# Side-chain substitutions in a minibinder against the biofilm growth-associated repressor

The binder covered a surface of the bacterial biofilm growth-associated repressor formed by two strands, nearby loops and parts of the flanking helices. The strands presented mostly polar side chains, several of them acidic, while one loop offered a small nonpolar patch around a proline.

Target sequence: MAKPQNSKTPSAPQPTKPPGTVQDFAEAAECLKTLAHPVRLRIVQMLLHGRYTVGELAQDSGIPDNVGSEHLRLLQRCGFLNSEREGRKVYYQIAEPHLEQLMGCIEGRFLKGDA

Starting minibinder, 94 residues: MSDLEELRLIVRFFERNIENYGDRKIEESNADNYVRQINRTIERFIDSEDPESQELLERLLRLADIAIEKSSEKVKERFAKKQRELEERLKERQ

Predicted structure:
């Protein structure tokens, strides 16, 4: 009649892992790899402070327009940027609200060097 | 960063970005992205008990509607059911 003593009484509490698995980070890792480029970091920095055409962004880095466009498409593919046509010009803008804070951390660690 | 500070940051981000369009139209893919991100944010914070959250979430819903209006009827049809659902859920919070 009595059931075995294998009731679900835990022997001791176990620490729990944070939610998620390695695969949950696959998309985040690709997006971080996309930011891991000096030209792309500079593009994001500029777009956080103003509105620029593809040509203006490419000129800032001293690269041809088609190379600048490829950087912008990579950033757009990760959802960091949107593009907008205005007349004959294409403008890009920041599309991810957390990017400003991420860039602030990067700038604080590597560029401002203050304090 | 607190949940409320994050929500404020997100609201100001979308206010700035959508206002920058002025009278310009928002391309359908861009509007789709704005609305999806805004709606995800509303879903994420809709159970917040902070009194300020109601106003912030209502501002986000209005921003999504503005992005839709600045875009196209196709985008409006795509989100019509969801926008009505979120509006009703926000009213029920009060």
């Amino acid at each position: 009649m009595a059931k075995p003593q294998n009731s679900k009484t835990p022997s001791a509490p176990q620490p729990t892992k944070p939610p998620g698995t390695v695969q949950d980070f696959a998309e985040a890792a690709e997006c971080l790899k996309t930011l891991a480029h000096p030209v792309r970091l500079r593009i994001v920095q500029m777009l956080l402070h103003g509105r620029y055409t593809v040509g203006e962004l490419a000129q800032d880095s001293g690269i041809p327009d088609n190379v600048g466009s490829e950087h912008l498409r990579l950033l757009q593919r990760c959802g960091f940027l949107n593009s907008e046509r205005e007349g004959r010009k294409v403008y890009y803008q920041i599309a991810e609200p957390h990017l400003e804070q991420l860039m602030g951390c990067i700038e604080g660690r590597f560029l401002k060097g203050d304090a | 960063m607190s949940d409320l500070e994050e929500l404020r940051l997100i609201v100001r981000f979308f206010e700035r970005n959508i206002e920058n369009y002025g009278d310009r139209k928002i391309e359908e893919s861009n509007a789709d992205n704005y609305v999806r991100q805004i709606n995800r944010t509303i879903e994420r914070f809709i159970d917040s008990e902070d009194p300020e959250s109601q106003e912030l979430l209502e501002r986000l819903l209005r921003l999504a509607d503005i992005a839709i209006e600045k875009s196209s009827e196709k985008v409006k049809e795509r989100f019509a059911k969801k926008q009505r659902e979120l509006e009703e859920r926000l009213k029920e919070r009060q």

All structures and effects on binding described here were computed, and none was measured.

In the starting complex, the binder's first helix lay against target residues Ile94 to His98. The following loop reached target Glu84 to Glu86, and the second helix made polar contacts with target Asn82 to Glu84, Gln93 and Ala95. Each step altered the best design then available, called the parent.

## The first helix and the loop after it

Step 1 changed binder phenylalanine 13 to valine and was predicted to impair binding. From the first helix, Phe13 had rested against target Ile94, Ala95, Glu96 and Pro97. The variant could not be placed reliably on the target. Valine is nonpolar too, but was probably too short to span this patch.

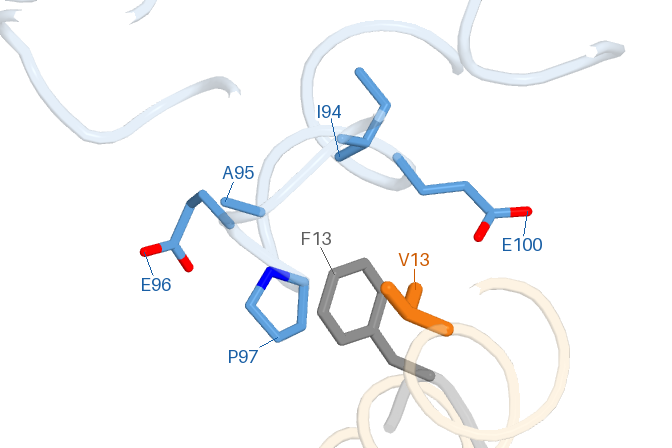
Binder phenylalanine 13 (gray) to valine (orange), with target Ile94, Ala95, Glu96, Pro97 and Glu100 in blue. Only one of the repeated predictions is pictured each time, with dashes for its possible hydrogen bonds; the discussion ignores those that don't recur across predictions.

Step 2 combined asparagine 17 to tyrosine with lysine 25 to phenylalanine, and the modelled interaction got weaker. Binder Asn17, in the first helix, had only grazed target Gln93 and Ile94, as had the loop residue Lys25 at target Glu84. With no dependable structure for the variant, these faint contacts did not explain the loss or implicate either ring.

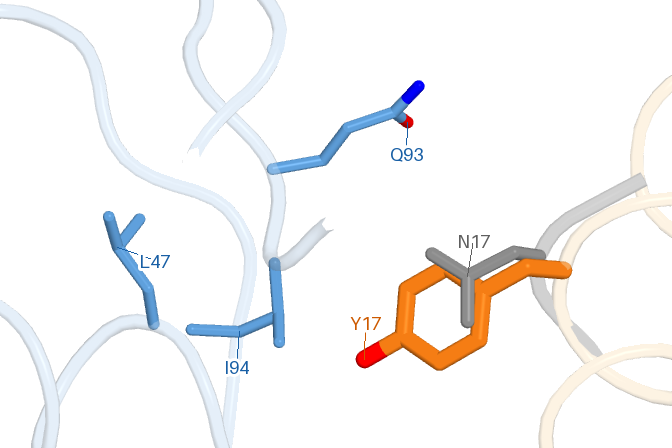
Binder asparagine 17 to tyrosine, near target Leu47, Gln93 and Ile94.

## Around the target's proline loop

In step 3, glutamine 37 to arginine was expected to reduce affinity. Gln37, in the binder's second helix, had formed a hydrogen bond with the backbone of target Ala95. Arginine might have seemed a good partner for nearby target Glu96, but no clear binding geometry emerged. Its broad guanidinium group may have fitted poorly against the loop.

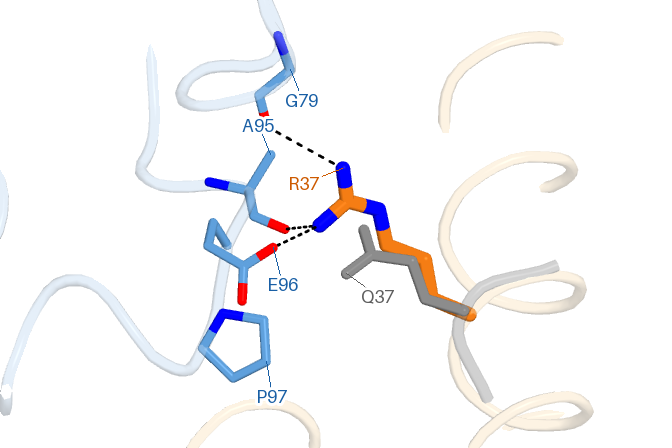
Binder glutamine 37 to arginine, beside target Gly79, Ala95, Glu96 and Pro97.

The predicted effect of step 4, phenylalanine 13 to lysine, was negative. A flexible, charged chain replaced the ring that had covered target Ile94 to Pro97, and the binder's position became uncertain. Any attraction to target Glu96 or Glu100 apparently failed to make up for the missing flat, nonpolar surface.

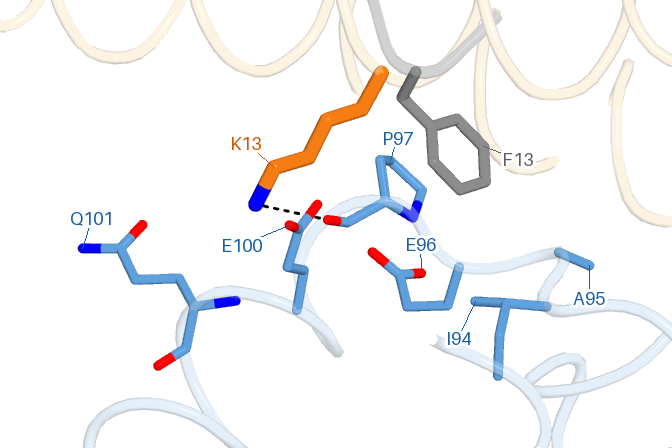
Binder phenylalanine 13 to lysine, with target Ile94 to Pro97, Glu100 and Gln101.

Step 5, phenylalanine 13 to tyrosine, gave a design expected to be a weaker binder. Tyrosine retained the ring that had lain on target Ile94 to Pro97, yet the complex was not modelled with confidence. The added hydroxyl may have lacked room or a hydrogen-bonding partner, so an aromatic ring alone appeared insufficient.

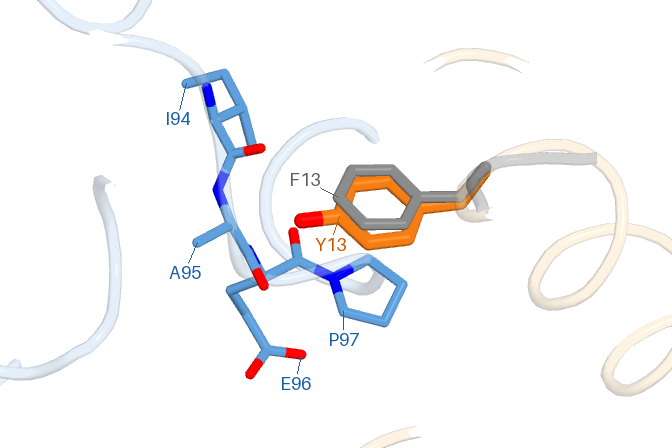
Binder phenylalanine 13 to tyrosine, superimposed on the parent's pose, with target Ile94 to Pro97.

Changing methionine 1 to serine in step 6 left predicted affinity about the same. The binder's terminal Met1 had leaned on target Gln101, whereas serine made no persistent contact. Chain ends are often mobile, which may be why this contact mattered little. The starting design remained the parent.

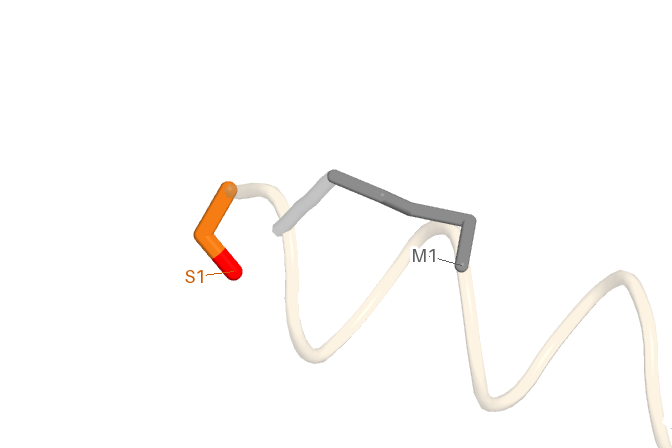
Binder methionine 1 to serine, with the parent superimposed on the new pose and no target residue near enough to draw.

## The second helix and its neighbours at the interface

Step 7, asparagine 30 to glutamine, was predicted to impair binding. In the binder's second helix, Asn30 had sat against target Asn82 and formed hydrogen bonds with the Ser83 backbone and Glu84. The variant had no well-defined placement. Glutamine carries the same amide one methylene farther out, which plausibly misaligned it with the strand.

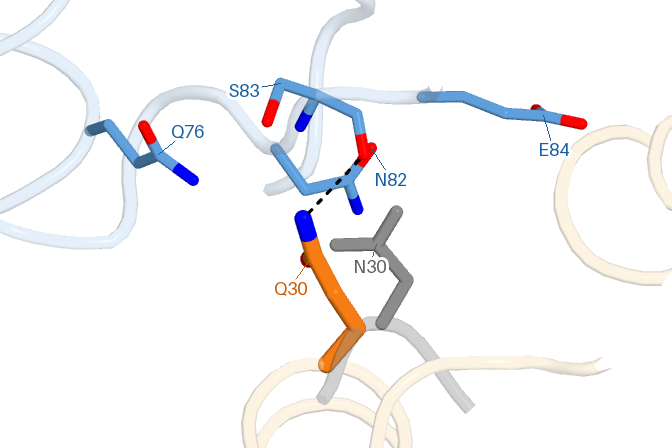
Binder asparagine 30 to glutamine, facing target Gln76, Asn82, Ser83 and Glu84.

In step 8, glutamine 37 to lysine was expected to enhance affinity. The hydrogen bond to the target Ala95 backbone gave way to one with the backbone of Gly79, and Lys37 also lay against Gly79 and formed a salt bridge with target Glu96. Since arginine had done worse than glutamine, positive charge alone was an unlikely explanation. Lysine's slender chain and compact amine probably let it engage both loops. This design became the parent.

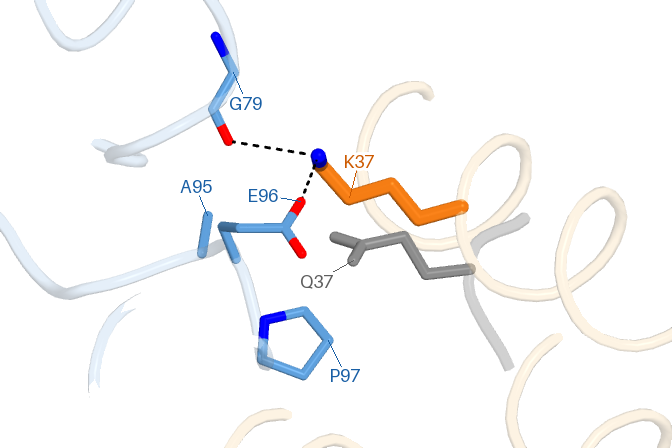
Binder glutamine 37 to lysine, with target Gly79, Ala95, Glu96 and Pro97.

Step 9 paired phenylalanine 13 to tryptophan with arginine 24 to leucine, and the modelled interaction got much weaker. In the parent, binder Phe13 covered the proline patch and the loop residue Arg24 formed a salt bridge with target Glu84. No trustworthy complex was obtained. The larger ring may have crowded the patch, and leucine could not pair with an acid, but the two effects were inseparable.

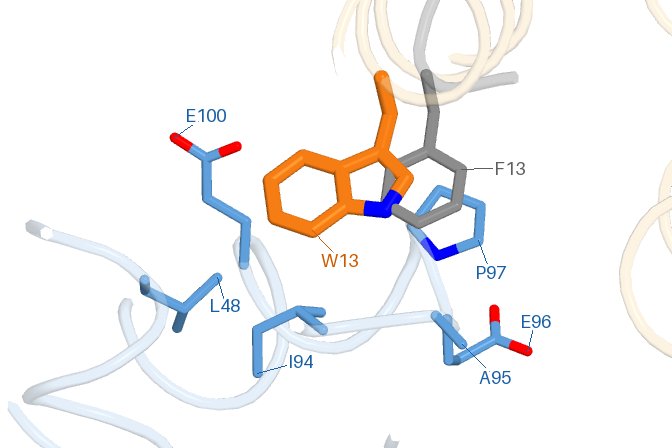
Binder phenylalanine 13 to tryptophan, among target Leu48, Ile94 to Pro97 and Glu100.

For lysine 37 to glutamate, step 10, the predicted effect was strongly negative. Glutamate could reproduce neither lysine's hydrogen bond to the target Gly79 backbone nor its salt bridge with Glu96. Although the variant's orientation was unresolved, repulsion between the two carboxylates was a likely further cost.

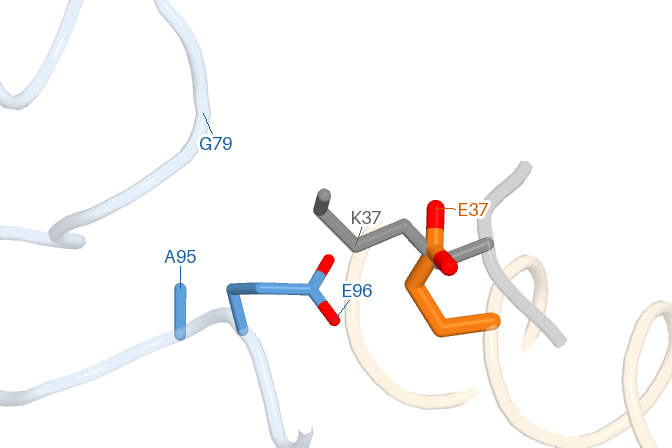
Binder lysine 37 to glutamate, next to target Gly79, Ala95 and Glu96.

Step 11, asparagine 30 to aspartate, had an essentially neutral predicted effect. Asp30 kept the contact with target Asn82 and the hydrogen bond to the Ser83 backbone, adding hydrogen bonds to target Gln76 and Ser83 and one from its own backbone to Asn82. Binder Tyr21 moved its hydrogen bond from target Glu84 to the Ser83 backbone, while binder Asn33 and Tyr34 settled against target Gly79 and Asn82, respectively. The cost of placing an acid near Glu84 may have offset these additions. The substitution was not kept.

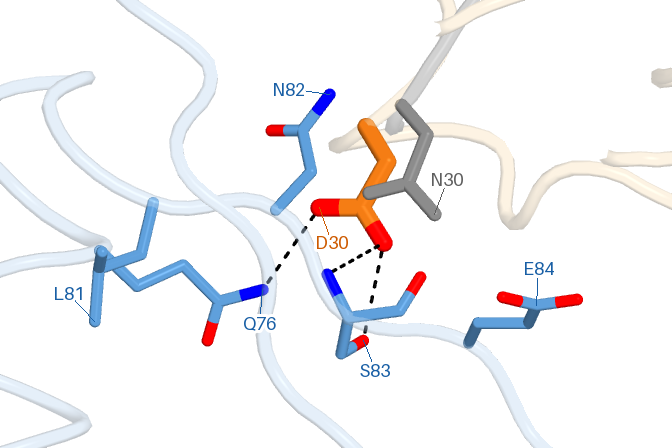
Binder asparagine 30 to aspartate, with target Gln76 and Leu81 to Glu84.

Step 12 introduced isoleucine 10 to lysine together with lysine 37 to glutamine, and the product was expected to be a far weaker binder. Ile10, in the binder's first helix, had contacted target Pro97 and His98, and Lys37 had linked target Gly79 and Glu96. The new contacts could not be established. Restoring glutamine presumably gave up the gain of step 8, and a charge beside the proline may have added to the loss.

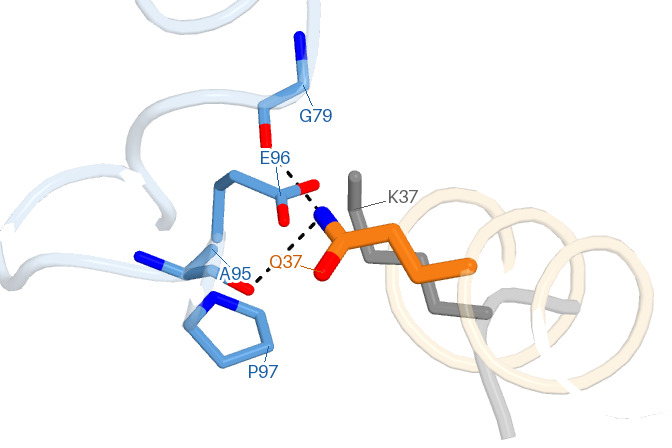
Binder lysine 37 to glutamine, near target Gly79, Ala95, Glu96 and Pro97.

## Along the target's strands

Tyrosine 34 to phenylalanine, in step 13, was expected to reduce affinity. Tyr34, in the second helix of the parent, had formed a hydrogen bond with target Asn82. The variant yielded no convincing arrangement, but because only the hydroxyl was removed, the result suggested that this polar group was useful against the strand.

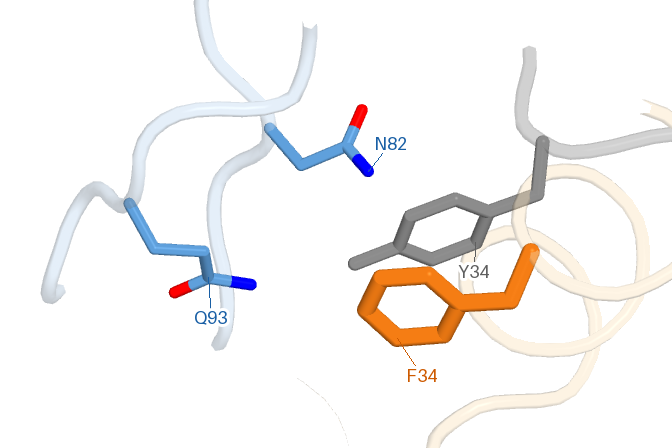
Binder tyrosine 34 to phenylalanine, with target Asn82 and Gln93.

Step 14, asparagine 17 to glutamine with glutamate 69 to lysine, was predicted to impair binding. Binder Asn17 had merely brushed target Ile94, and Glu69, in the third helix, had no lasting contact with the target. The variant's placement was doubtful, and the contacts offered no explanation.

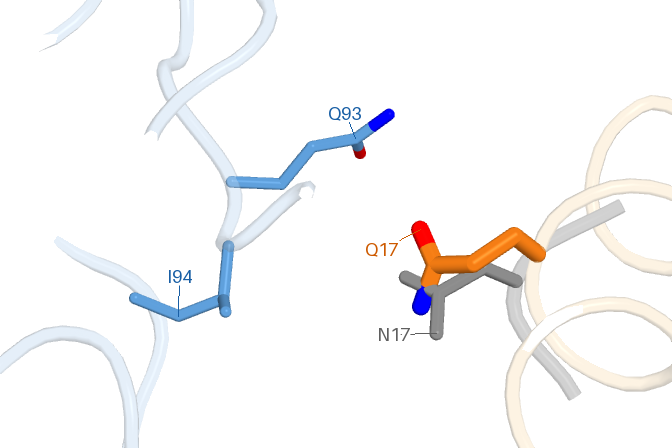
Binder asparagine 17 to glutamine, beside target Gln93 and Ile94.

Step 15 combined tyrosine 21 to arginine with asparagine 30 to serine, and the modelled interaction got much stronger. In the binder's loop, Tyr21 had touched and hydrogen-bonded to target Glu84; Arg21 formed a salt bridge with it. Ser30 preserved the contact with target Asn82 and the hydrogen bond to the Ser83 backbone, and its own backbone bonded to Asn82. Binder Glu27 gained a hydrogen bond to target Ser83, and binder Asn33 and Tyr34 came to rest on target Gly79 and Asn82.

Charge pairing and a closer fit of the smaller serine could both have contributed, and neither substitution was tested alone. Several of these contacts had also appeared in step 11 without benefit, so they were probably insufficient by themselves. Both substitutions joined Lys37 in the new parent.

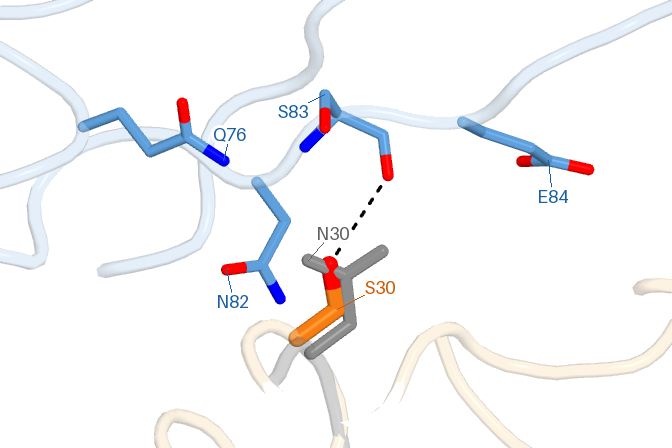
Binder asparagine 30 to serine, with target Gln76, Asn82, Ser83 and Glu84.

## The nonpolar face of the first helix

In step 16, phenylalanine 13 to isoleucine with serine 30 to asparagine was expected to reduce affinity sharply. Binder Phe13 had covered target Ile94 to Pro97, and Ser30 had engaged target Asn82 and Ser83. No reliable complex remained. Isoleucine, branched like valine, probably replaced the flat ring poorly, although the return to asparagine may have shared responsibility.

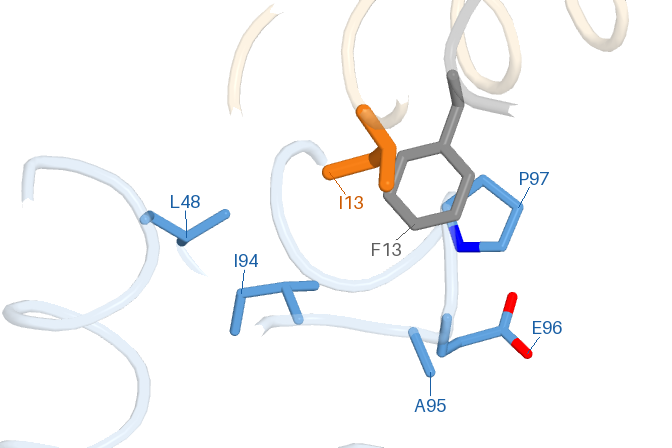
Binder phenylalanine 13 to isoleucine, with target Leu48 and Ile94 to Pro97.

Step 17, phenylalanine 14 to methionine, was predicted to impair binding severely. Binder Phe14 had contacted only target Pro97, yet without it the binder's position could not be settled. Aromatic rings stack well on proline, and this one may also have braced the binder's fold; the contact alone did not account for so large a loss.

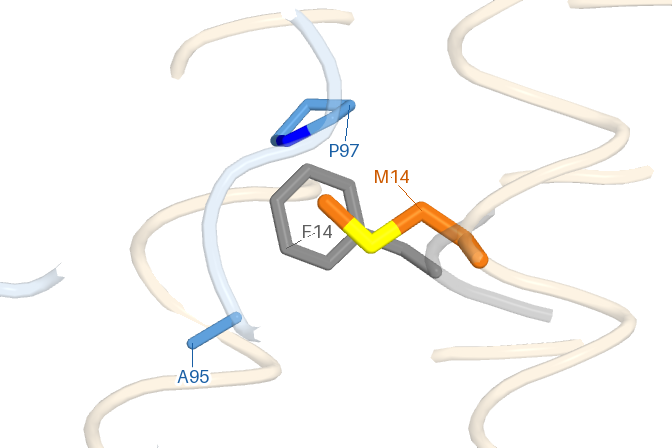
Binder phenylalanine 14 to methionine, near target Ala95 and Pro97.

Step 18, leucine 9 to methionine, was predicted to improve binding. Binder Leu9 had scarcely reached target Pro97, whereas Met9 lay against it, although binder Asn33 lost its packing against target Gly79. The longer, unbranched chain probably extended the nonpolar cover over the proline. The substitution was retained.

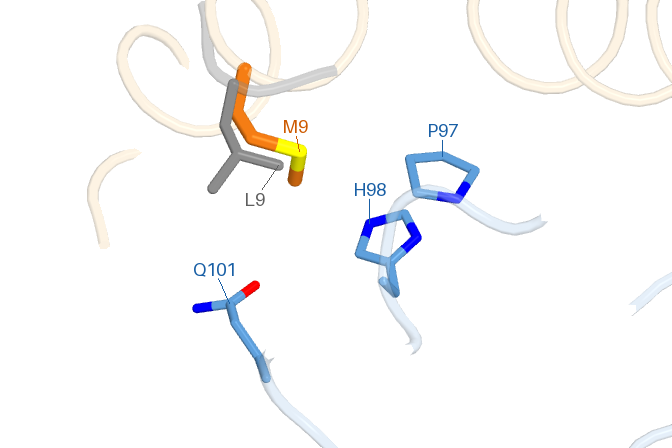
Binder leucine 9 to methionine, with target Pro97, His98 and Gln101.

## The interface as a whole

The best design came from step 18 and carried leucine 9 to methionine, tyrosine 21 to arginine, asparagine 30 to serine and glutamine 37 to lysine. Its interface was modelled with confidence, and it was expected to be a much stronger binder than the starting design.

Final sequence: MSDLEELRMIVRFFERNIENRGDRKIEESSADNYVRKINRTIERFIDSEDPESQELLERLLRLADIAIEKSSEKVKERFAKKQRELEERLKERQ

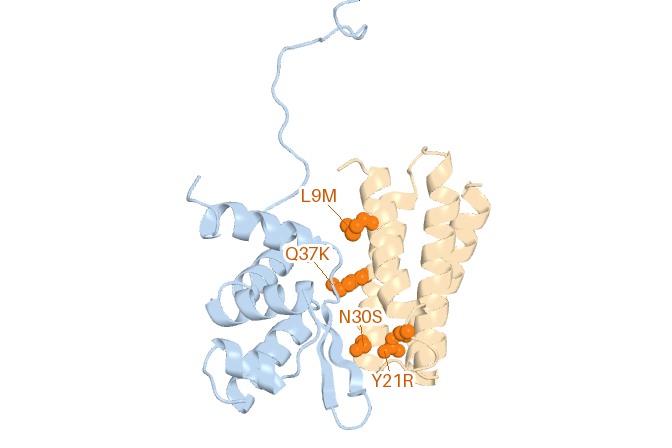
The whole final complex, with the target pale blue, the binder pale orange and side chains that differ from the start as orange spheres.

The predictions favored a nonpolar cluster around target Pro97, made of binder Met9, Ile10, Phe13 and Phe14, with binder Glu6 hydrogen-bonding to target His98 alongside. Phenylalanine was preferred at position 13 over valine, lysine and even tyrosine, and at position 14 over methionine. Designs with tryptophan or isoleucine at 13, or lysine at 10, also fared poorly, though each carried a second substitution.

On the polar surface, the predictions favored well-fitted positive charges: binder Lys37 between target Gly79 and Glu96, and binder Arg21 and Arg24 at target Glu84, although the arginines were assessed only in paired substitutions. Near target Asn82 and Ser83, they favored a short polar side chain at binder position 30, serine in the best design, and the hydroxyl of Tyr34. They argued against glutamate or arginine at position 37 and glutamine at 30, and against assuming that additional hydrogen bonds would by themselves strengthen binding.